Target, the bacterial medium/long-chain acyl-CoA thioesterase YigI: MTQQPPQSEPTQSPAEVLAFANQVIAAQSFSTLIGAQFTDITPSQATLRVPLREDLRQHHGFAHGGLMSAMADISLTFIGALALGPNVLTSEFKINFVRPGVGEELVSRASVVSATKRQAVTRCDIYAVKGGDEKLVATALGTIVLADVPTSAANGPTTETEGS

Starting antibody Fv: VH: EVKLLESGPGLVQPSQTLSLTCTVSGFSFTNDGTSWVRQPPGKGLEWIAAIDKWGDKYYNSALKSRLSINRDTSKSQVFLKMNSLQTEDTAIYFCTRELLMVPLAYWGPGTMVTVSS VL: DIQMTQSPPSLSASLGDKVTITCQASQDISTYLAWYQQKPGKAPRQLIRYANMRALGTPSRFSGSGSGRDFSFSISNVASEDIASYYCLQSYDLGTFGAGTKLEIK

Co-folded model of the target and the binder:
Amino acid sequence: MTQQPPQSEPTQSPAEVLAFANQVIAAQSFSTLIGAQFTDITPSQATLRVPLREDLRQHHGFAHGGLMSAMADISLTFIGALALGPNVLTSEFKINFVRPGVGEELVSRASVVSATKRQAVTRCDIYAVKGGDEKLVATALGTIVLADVPTSAANGPTTETEGS
Amino acid sequence: EVKLLESGPGLVQPSQTLSLTCTVSGFSFTNDGTSWVRQPPGKGLEWIAAIDKWGDKYYNSALKSRLSINRDTSKSQVFLKMNSLQTEDTAIYFCTRELLMVPLAYWGPGTMVTVSS
Amino acid sequence: DIQMTQSPPSLSASLGDKVTITCQASQDISTYLAWYQQKPGKAPRQLIRYANMRALGTPSRFSGSGSGRDFSFSISNVASEDIASYYCLQSYDLGTFGAGTKLEIK
């Protein structure tokens, strides 16, 4: 008699993390409208890509500043939510446009600069990709805060903390 | 691939203290939150405790006075203690782990604890 | 403390049926609800998180819906491998499982 194959347990994997991230942003129709998708998620960085369609360009044929601002908002907020928990709001962000967005797609790479339980400062850098080459076209810094709602078990204050 | 493995005493007597260890091995993104869940034979699932990535501790309200959760992040281990065991504490004890923002996303195989004279 | 009322406690279905399981929370829990499948002798497997988001590898015939207090989980086109117990979990404040629903194929 052959041994029954072991039953596999659910495991954390890069593909599962990525699938979850894309489920989160796809819940907003605007992310779907612009074709935004995460392509890589690590503990320290999230990578968002948008193919640069004609209707996402401004009158000179460059990526629209509004598009780059939307990518920043999505990226900064998402990486902040990874640090704080899912119920977050963007308090503010600033974006600097440093080069015309010329290429086949835009890529945003976001990371956490600093975090507490209730607030994260996050950054992203946005690149235009042409022929495999990347050029920096925008950089942004933002403040992400927990929304004022009852907390989950993972995010609530408590009278007990990890002791020494 | 991440693997979770619970270890514990198997058989314990009433009034004793249960000590369980969850060991995380293989690929893992961070010291994500870890929870303990138990299941008495033939019964449903009961969440009992959690420790989040910040080290904050959460307990099932009905069991809180008997529970203590701790961790050693350098060894990728989470510990559960339960005082004053009774036969009703007989159960399979699972550790489960957060997937970034998703609580109790993946689970160890569980360890059976029998509380009997 | 948040209570979760899951129903029905058991279901009997034919292959190809659609079945629906519900969970009701004692207070608003937004979308902080997950659904688990547990086959006999195995650890639970999370099928759905945040009320309606399938885990990777969850077949599309499994679906979840709801927000606030009322949540539903459905299996369309029930198959023999779906014989299991199903549980909801709220994670809004601490954790609370529903009592479970045992699915059998007649």
């Amino acid at each position: 008699m052959t041994q029954q194959p072991p039953q596999s347990e659910p495991t954390q994997s890069p593909a599962e993390v990525l699938a979850f991230a894309n489920q989160v942003i796809a819940a907003q129709s605007f992310s779907t409208l612009i074709g935004a998708q995460f392509t890589d998620i690590t503990p320290s960085q999230a990578t968002l890509r948008v193919p640069l369609r004609e209707d996402l360009r401004q009158h000179h044929g460059f990526a629209h500043g509004g598009l780059m601002s939307a990518m920043a908002d999505i990226s900064l907020t998402f990486i902040g939510a990874l640090a704080l928990g899912p119920n977050v709001l963007t308090s503010e962000f600033k974006i600097n446009f440093v080069r015309p967005g010329v290429g086949e797609e835009l890529v945003s790479r976001a990371s956490v600069v600093s975090a507490t339980k209730r607030q994260a400062v996050t950054r992203c850098d946005i690149y235009a990709v042409k022929g495999g080459d990347e050029k920096l076209v925008a950089t942004a810094l933002g403040t992400i805060v927990l929304a004022d709602v009852p907390t989950s078990a993972a995010n609530g204050p408590t009278t007990e903390t990890e002791g020494s | 691939e991440v693997k979770l493995l619970e270890s514990g005493p198997g058989l314990v007597q009433p009034s004793q203290t249960l000590s369980l260890t969850c060991t995380v091995s293989g690929f893992s993104f961070t010291n994500d939150g870890t929870s303990w869940v138990r299941q008495p034979p033939g019964k449903g699932l009961e969440w009992i405790a959690a420790i989040d990535k910040w080290g904050d501790k959460y307990y099932n309200s009905a069991l809180k006075s008997r529970l203590s959760i701790n961790r050693d992040t350098s060894k990728s281990q989470v510990f559960l203690k339960m005082n004053s065991l009774q036969t009703e504490d007989t159960a399979i004890y699972f550790c489960t782990r957060e997937l970034l923002m998703v609580p109790l996303a993946y689970w160890g195989p569980g360890t059976m604890v029998t509380v009997s004279s | 403390d948040i209570q979760m009322t899951q129903s029905p406690p058991s279901l009997s279905a034919s292959l190809g049926d659609k079945v629906t399981i519900t969970c009701q929370a004692s207070q608003d829990i937004s979308t902080y609800l997950a659904w688990y499948q547990q086959k006999p002798g195995k650890a639970p497997r999370q099928l759905i998180r945040y009320a309606n988001m399938r885990a990777l590898g969850t077949p599309s015939r499994f679906s979840g819906s709801g927000s606030g207090r009322d949540f539903s989980f459905s299996i369309s086109n029930v198959a023999s491998e779906d014989i299991a117990s199903y549980y909801c979990l709220q994670s809004y404040d601490l954790g609370t499982f529903g009592a479970g629903t045992k699915l059998e194929i007649k």

The site centered on a target helix bearing E16, V17 and F20 and a second stretch running from A81 to P86, with I41 to P43 and K117 at its edges. Binder residues are marked HC (heavy chain) or LC (light chain) and numbered sequentially along each chain; unmarked residues belong to the target. All structures and effects on binding were computed, and none was tested experimentally. Each step was compared with the working design, the best found up to that point.

## Step 1: HC M101L

Basically, HC M101L pushed predicted binding downward. In CDR-H3, methionine had reached F20, A81, G85 and P86, whereas leucine kept only G85 and P86. The binder shifted and HC W54 met L84, but the shorter, branched side chain apparently filled this nonpolar spot less well. Methionine was retained.

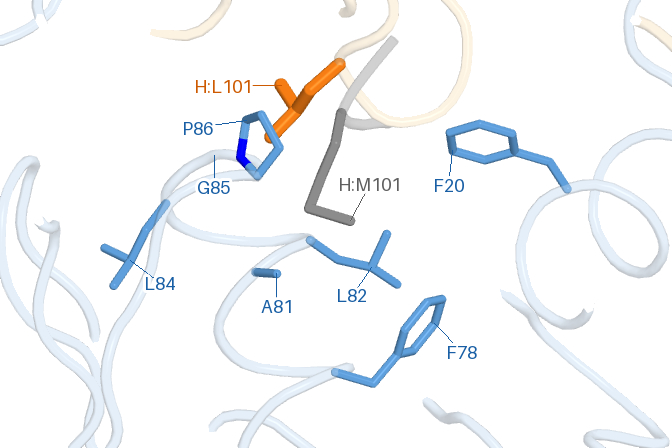
HC M101L near F20, A81, G85 and P86, with the old side chain gray, the new one orange and target residues blue. Each close-up shows one of several predicted models, with close polar atoms joined by dashes; the discussion ignores those that don't recur across predictions.

## Step 2: LC Y50V + Y92N

LC Y50V + Y92N, within the binding region, was predicted to disfavor binding. LC Y50 in CDR-L2 had spanned F20 and P86, but valine reached only F20, and asparagine in CDR-L3 gave up the contact with P150. As the binder moved, HC M101 also lost F20. Removing either aromatic ring could have been responsible, and both were kept.

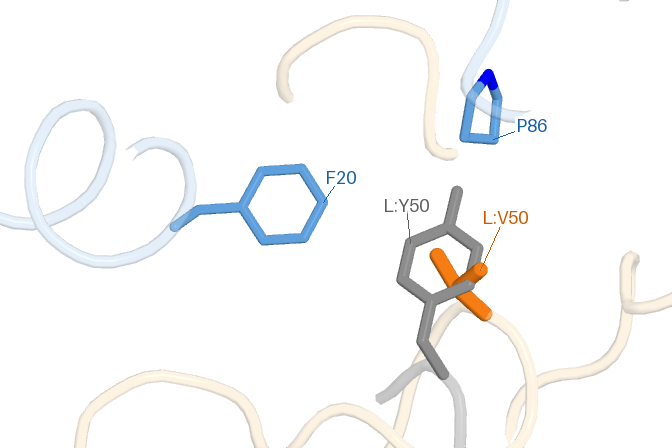
LC Y50V beside F20 and P86.

## Step 3: HC F27I + L100I, LC L56N + Y92L

The model output for HC F27I + L100I with LC L56N + Y92L was severely impaired binding. The variant could not be placed reliably, so its contacts were unknown. HC L100 had rested against V17 and L82, and LC L56 against A15, E16 and A19. Reshaping one nonpolar contact and making the other polar may have hurt, but no single cause could be isolated. The set was discarded.

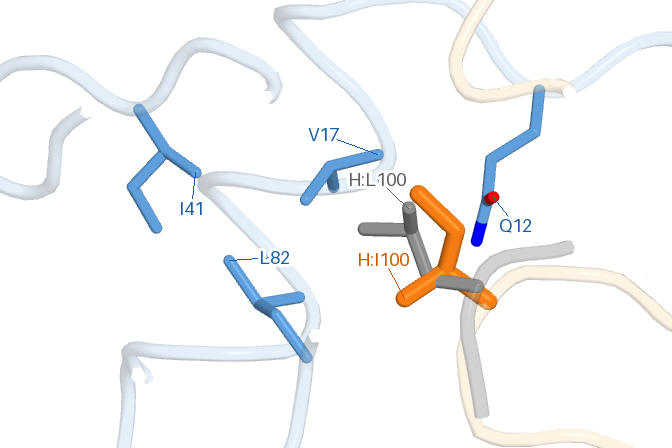
HC L100I with V17, I41 and L82.

## Step 4: HC F27H + Y58F, LC R49Q + S91A

HC F27H + Y58F with LC R49Q + S91A pushed predicted binding sharply downward and left no dependable arrangement. The framework residue LC R49 had formed a salt bridge with E16 and lain against F20, while the other positions made faint contact at most. Loss of the positive charge was a plausible but unproven cause. Nothing was carried forward.

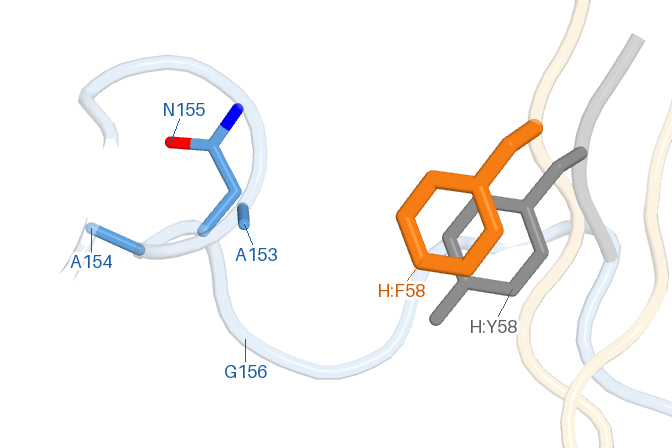
HC Y58F near N155 and G156.

## Step 5: HC F29G, LC M53Q

HC F29G with LC M53Q was expected to disfavor binding strongly. The CDR-H1 phenylalanine had covered V17, I41, T42 and P43, whereas LC M53 only grazed F20 and Q23. Glycine removes the whole ring and loosens the backbone, which may explain why no credible complex emerged, although the glutamine could have contributed. Both were rejected.

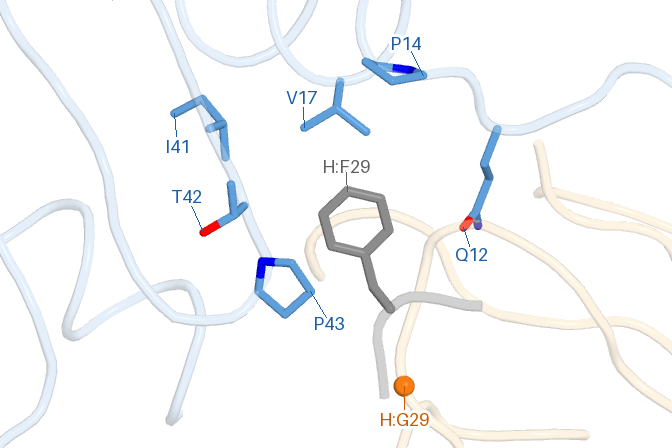
HC F29G with V17, I41, T42 and P43.

## Step 6: HC S28Q + W54F + Y59R + Y106Q

For HC S28Q + W54F + Y59R + Y106Q, the model indicated greatly impaired binding. HC W54 in CDR-H2 had leaned on T116 and K117, and HC Y106 on Q12; the other positions were marginal. Shrinking or removing those rings may have cost useful surface, but the new complex was too uncertain to tell. The working design stood.

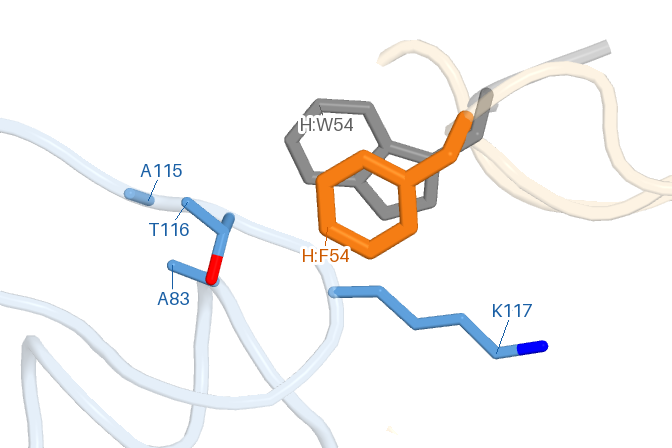
HC W54F beside T116 and K117.

## Step 7: LC Y50D + Y92W

Basically, LC Y50D + Y92W drove computed binding far down, with no trustworthy placement. Aspartate put a charge where tyrosine had met the nonpolar F20 and P86, probably a poor match. Tryptophan added bulk at the position that had touched P150, with an effect that could not be separated. Neither was adopted.

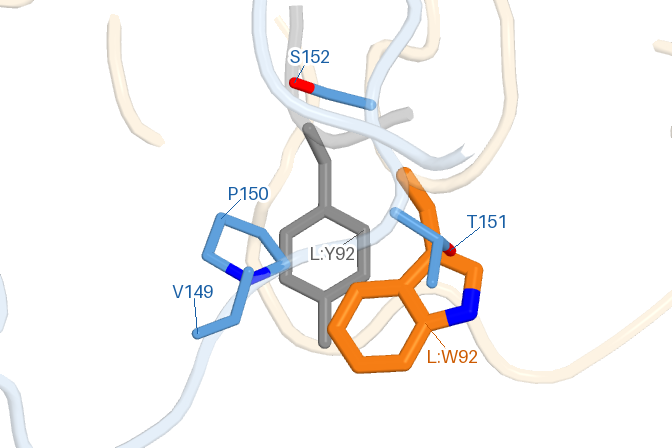
LC Y92W near V149, P150 and T151.

## Step 8: HC D52E, LC Y50D + S91H + Y92F

HC D52E with LC Y50D + S91H + Y92F strongly disfavored binding in the prediction, and again the binder found no reliable position. HC D52 and LC S91 had lacked stable target contacts, and phenylalanine preserved the ring at LC 92. The aspartate shared with step 7 thus became the leading suspect, though it was never tried alone. The set was dropped.

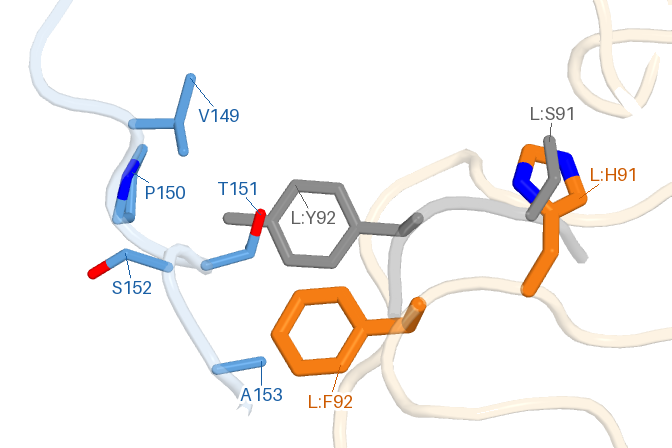
LC Y92F + S91H near P150, T151 and S152.

## Step 9: HC F29W

The model output for HC F29W was improved binding. With some movement of the binder, tryptophan met the same residues as phenylalanine: V17, I41, T42 and P43. Its broader ring probably covered this largely nonpolar patch more fully. The substitution entered the working design.

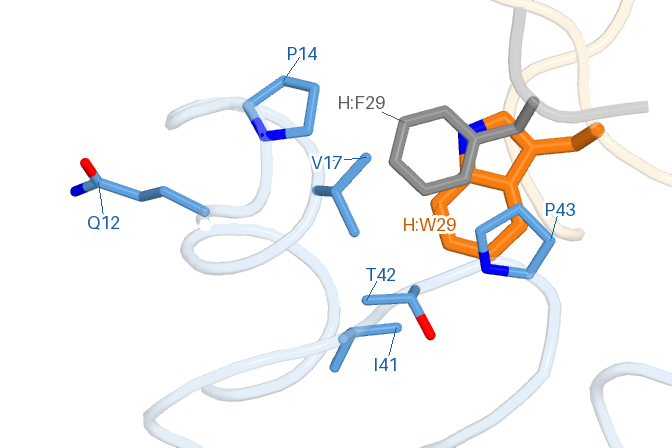
HC F29W against V17, I41, T42 and P43.

## Step 10: HC W29Y + M101L

HC W29Y + M101L moved predicted binding downward. Tyrosine kept V17, T42 and P43, added Q12, and hydrogen-bonded to the backbone of I41 instead of lying against it. Leucine preserved the contacts of methionine. The contacts did not readily explain the decline, although the smaller ring may have buried less surface. Neither substitution was kept.

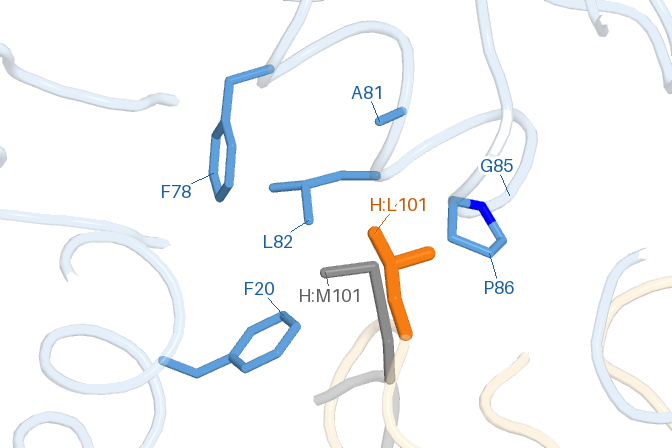
HC M101L among F20, A81, L82, G85 and P86.

## Step 11: HC L100V, LC S91T

HC L100V with LC S91T was predicted to favor binding. Valine in CDR-H3 held V17 and L82 but relinquished F20, while threonine, like serine, made no lasting target contact. The binder shifted, and LC M53 lost Q23. No new contact accounted for the gain; the β-branched residues may have helped their loops settle. Both joined the working design.

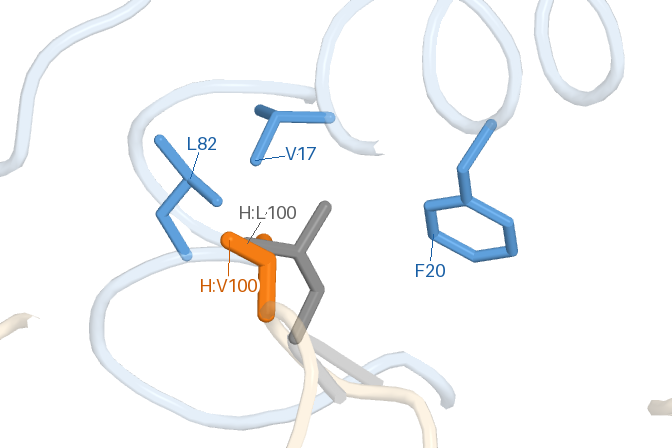
HC L100V with V17, F20 and L82.

## Step 12: HC W54R

For HC W54R, the model indicated impaired binding. Arginine kept K117 and hydrogen-bonded to the backbone of L84, but lost T116, and in the altered arrangement HC V100 left L82. A flat, neutral ring probably suited the neighborhood of K117 better than another positive charge. Tryptophan remained.

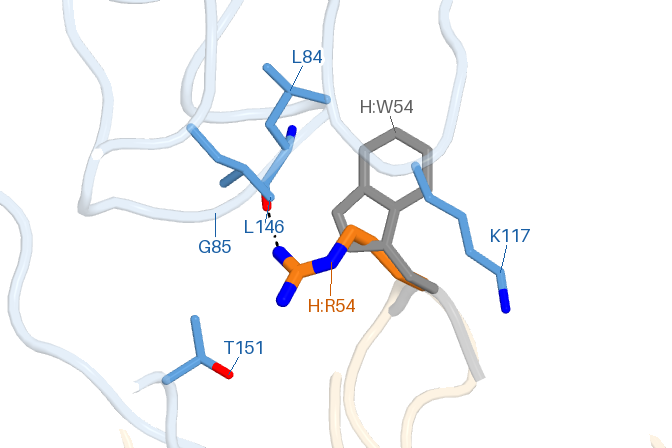
HC W54R near L84 and K117, with the old binder superimposed on the new arrangement.

## Step 13: HC M101Y

Basically, HC M101Y pushed predicted binding steeply downward. Methionine by now touched F20, F78, A81, L82, G85 and P86, and tyrosine lost F78 and L82 from that group. Its rigid ring and polar hydroxyl presumably could not follow the flexible methionine into this nonpolar recess. It was rejected.

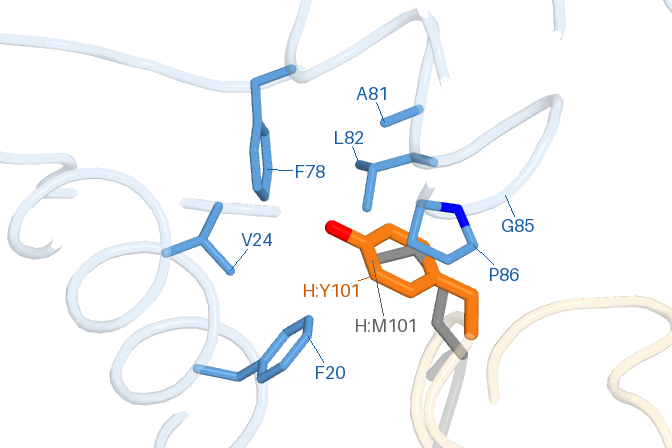
HC M101Y among F20, F78, A81, L82 and P86.

## Step 14: HC G33T + K57T, LC N52S + M53F

HC G33T + K57T with LC N52S + M53F was computed to favor binding. Where LC M53 had only brushed F20 and Q23, phenylalanine lay along the helix against F20, Q23, V24 and A27. The other new residues made no persistent target contact. The binder moved, costing HC K53 its hydrogen bond to the L82 backbone and LC L56 its contact with A19. The added ring was the likeliest source of the gain, though it was not isolated. All four were carried forward.

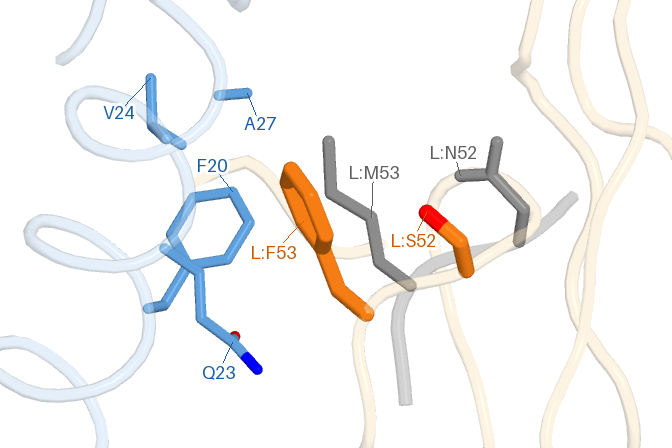
LC M53F + N52S beside F20, Q23, V24 and A27.

## Step 15: HC M101L

The model output for HC M101L in this background was essentially unaltered binding. Leucine lost F78 but kept the other contacts of methionine. HC V100 left L82 and LC Y50 left P86, while HC K53 regained its hydrogen bond to L82, perhaps offsetting those losses. Compared with step 1, the result suggested that the cost of leucine depended on its surroundings. Methionine stayed.

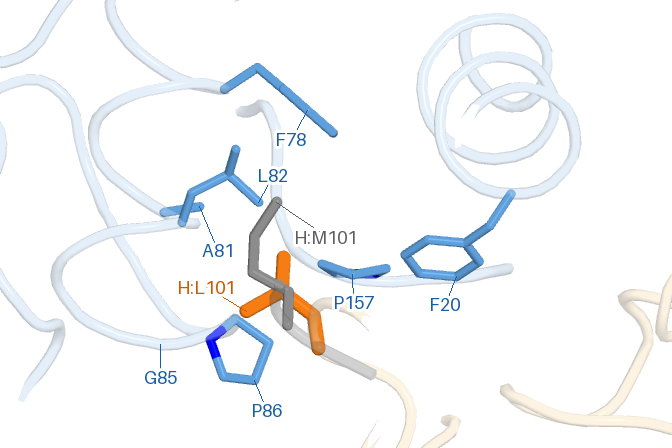
HC M101L with F20, F78, A81, L82 and P86.

## Step 16: HC F27Y + E98M, LC F53S + L56F

HC F27Y + E98M with LC F53S + L56F sent predicted binding far downward and gave no dependable complex. Serine removed the ring lying along the helix, and phenylalanine added bulk where LC L56 had met A15 and E16. HC F27 had touched P10 and P43, whereas HC E98 had no stable target partner. Any of these changes could have contributed, and none was retained.

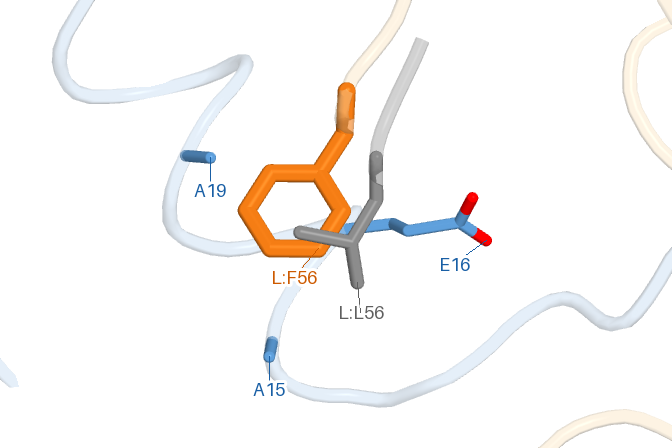
LC L56F near A15, E16 and A19.

## What the predictions favored

The best design came from step 14 and carried HC F29W + G33T + K57T + L100V and LC N52S + M53F + S91T. Its predicted binding was far better than that of the start, with moderate confidence in the modeled interface.

Final design: VH: EVKLLESGPGLVQPSQTLSLTCTVSGFSWTNDTTSWVRQPPGKGLEWIAAIDKWGDTYYNSALKSRLSINRDTSKSQVFLKMNSLQTEDTAIYFCTRELVMVPLAYWGPGTMVTVSS VL: DIQMTQSPPSLSASLGDKVTITCQASQDISTYLAWYQQKPGKAPRQLIRYASFRALGTPSRFSGSGSGRDFSFSISNVASEDIASYYCLQTYDLGTFGAGTKLEIK

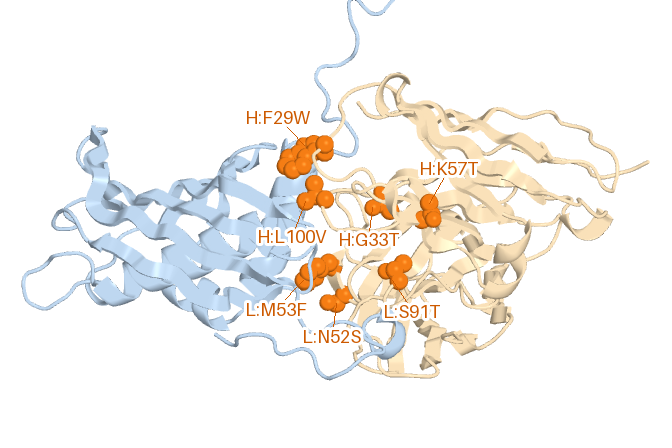
The whole final complex, with the target pale blue, the binder pale orange and side chains that differ from the start as orange spheres.

The predictions favored broad nonpolar coverage of this target. HC 29 did best with tryptophan over V17 and I41 to P43, and HC 101 with a flexible methionine between F20 and the residues from F78 to P86, where leucine at best broke even. A compact valine at HC 100 against V17 and L82, and phenylalanine at LC 53 along F20 to A27, each belonged to an improving set. LC Y50 bridged F20 and P86, and HC W54 covered T116 and K117. Polar contacts completed the interface: HC D56 formed a salt bridge with K117, HC K53 bonded to the A83 backbone, and the LC R54 backbone bonded to Q23.

The clearest substitutions to avoid were tyrosine at HC 101 and arginine at HC 54. Removing the rings at HC 29, LC 50 or LC 53 also accompanied poorer predicted binding, although only in combination with other changes. New hydrogen bonds did not by themselves mark a better design; the models generally favored side chains that fitted the nonpolar surface around V17, F20 and L82.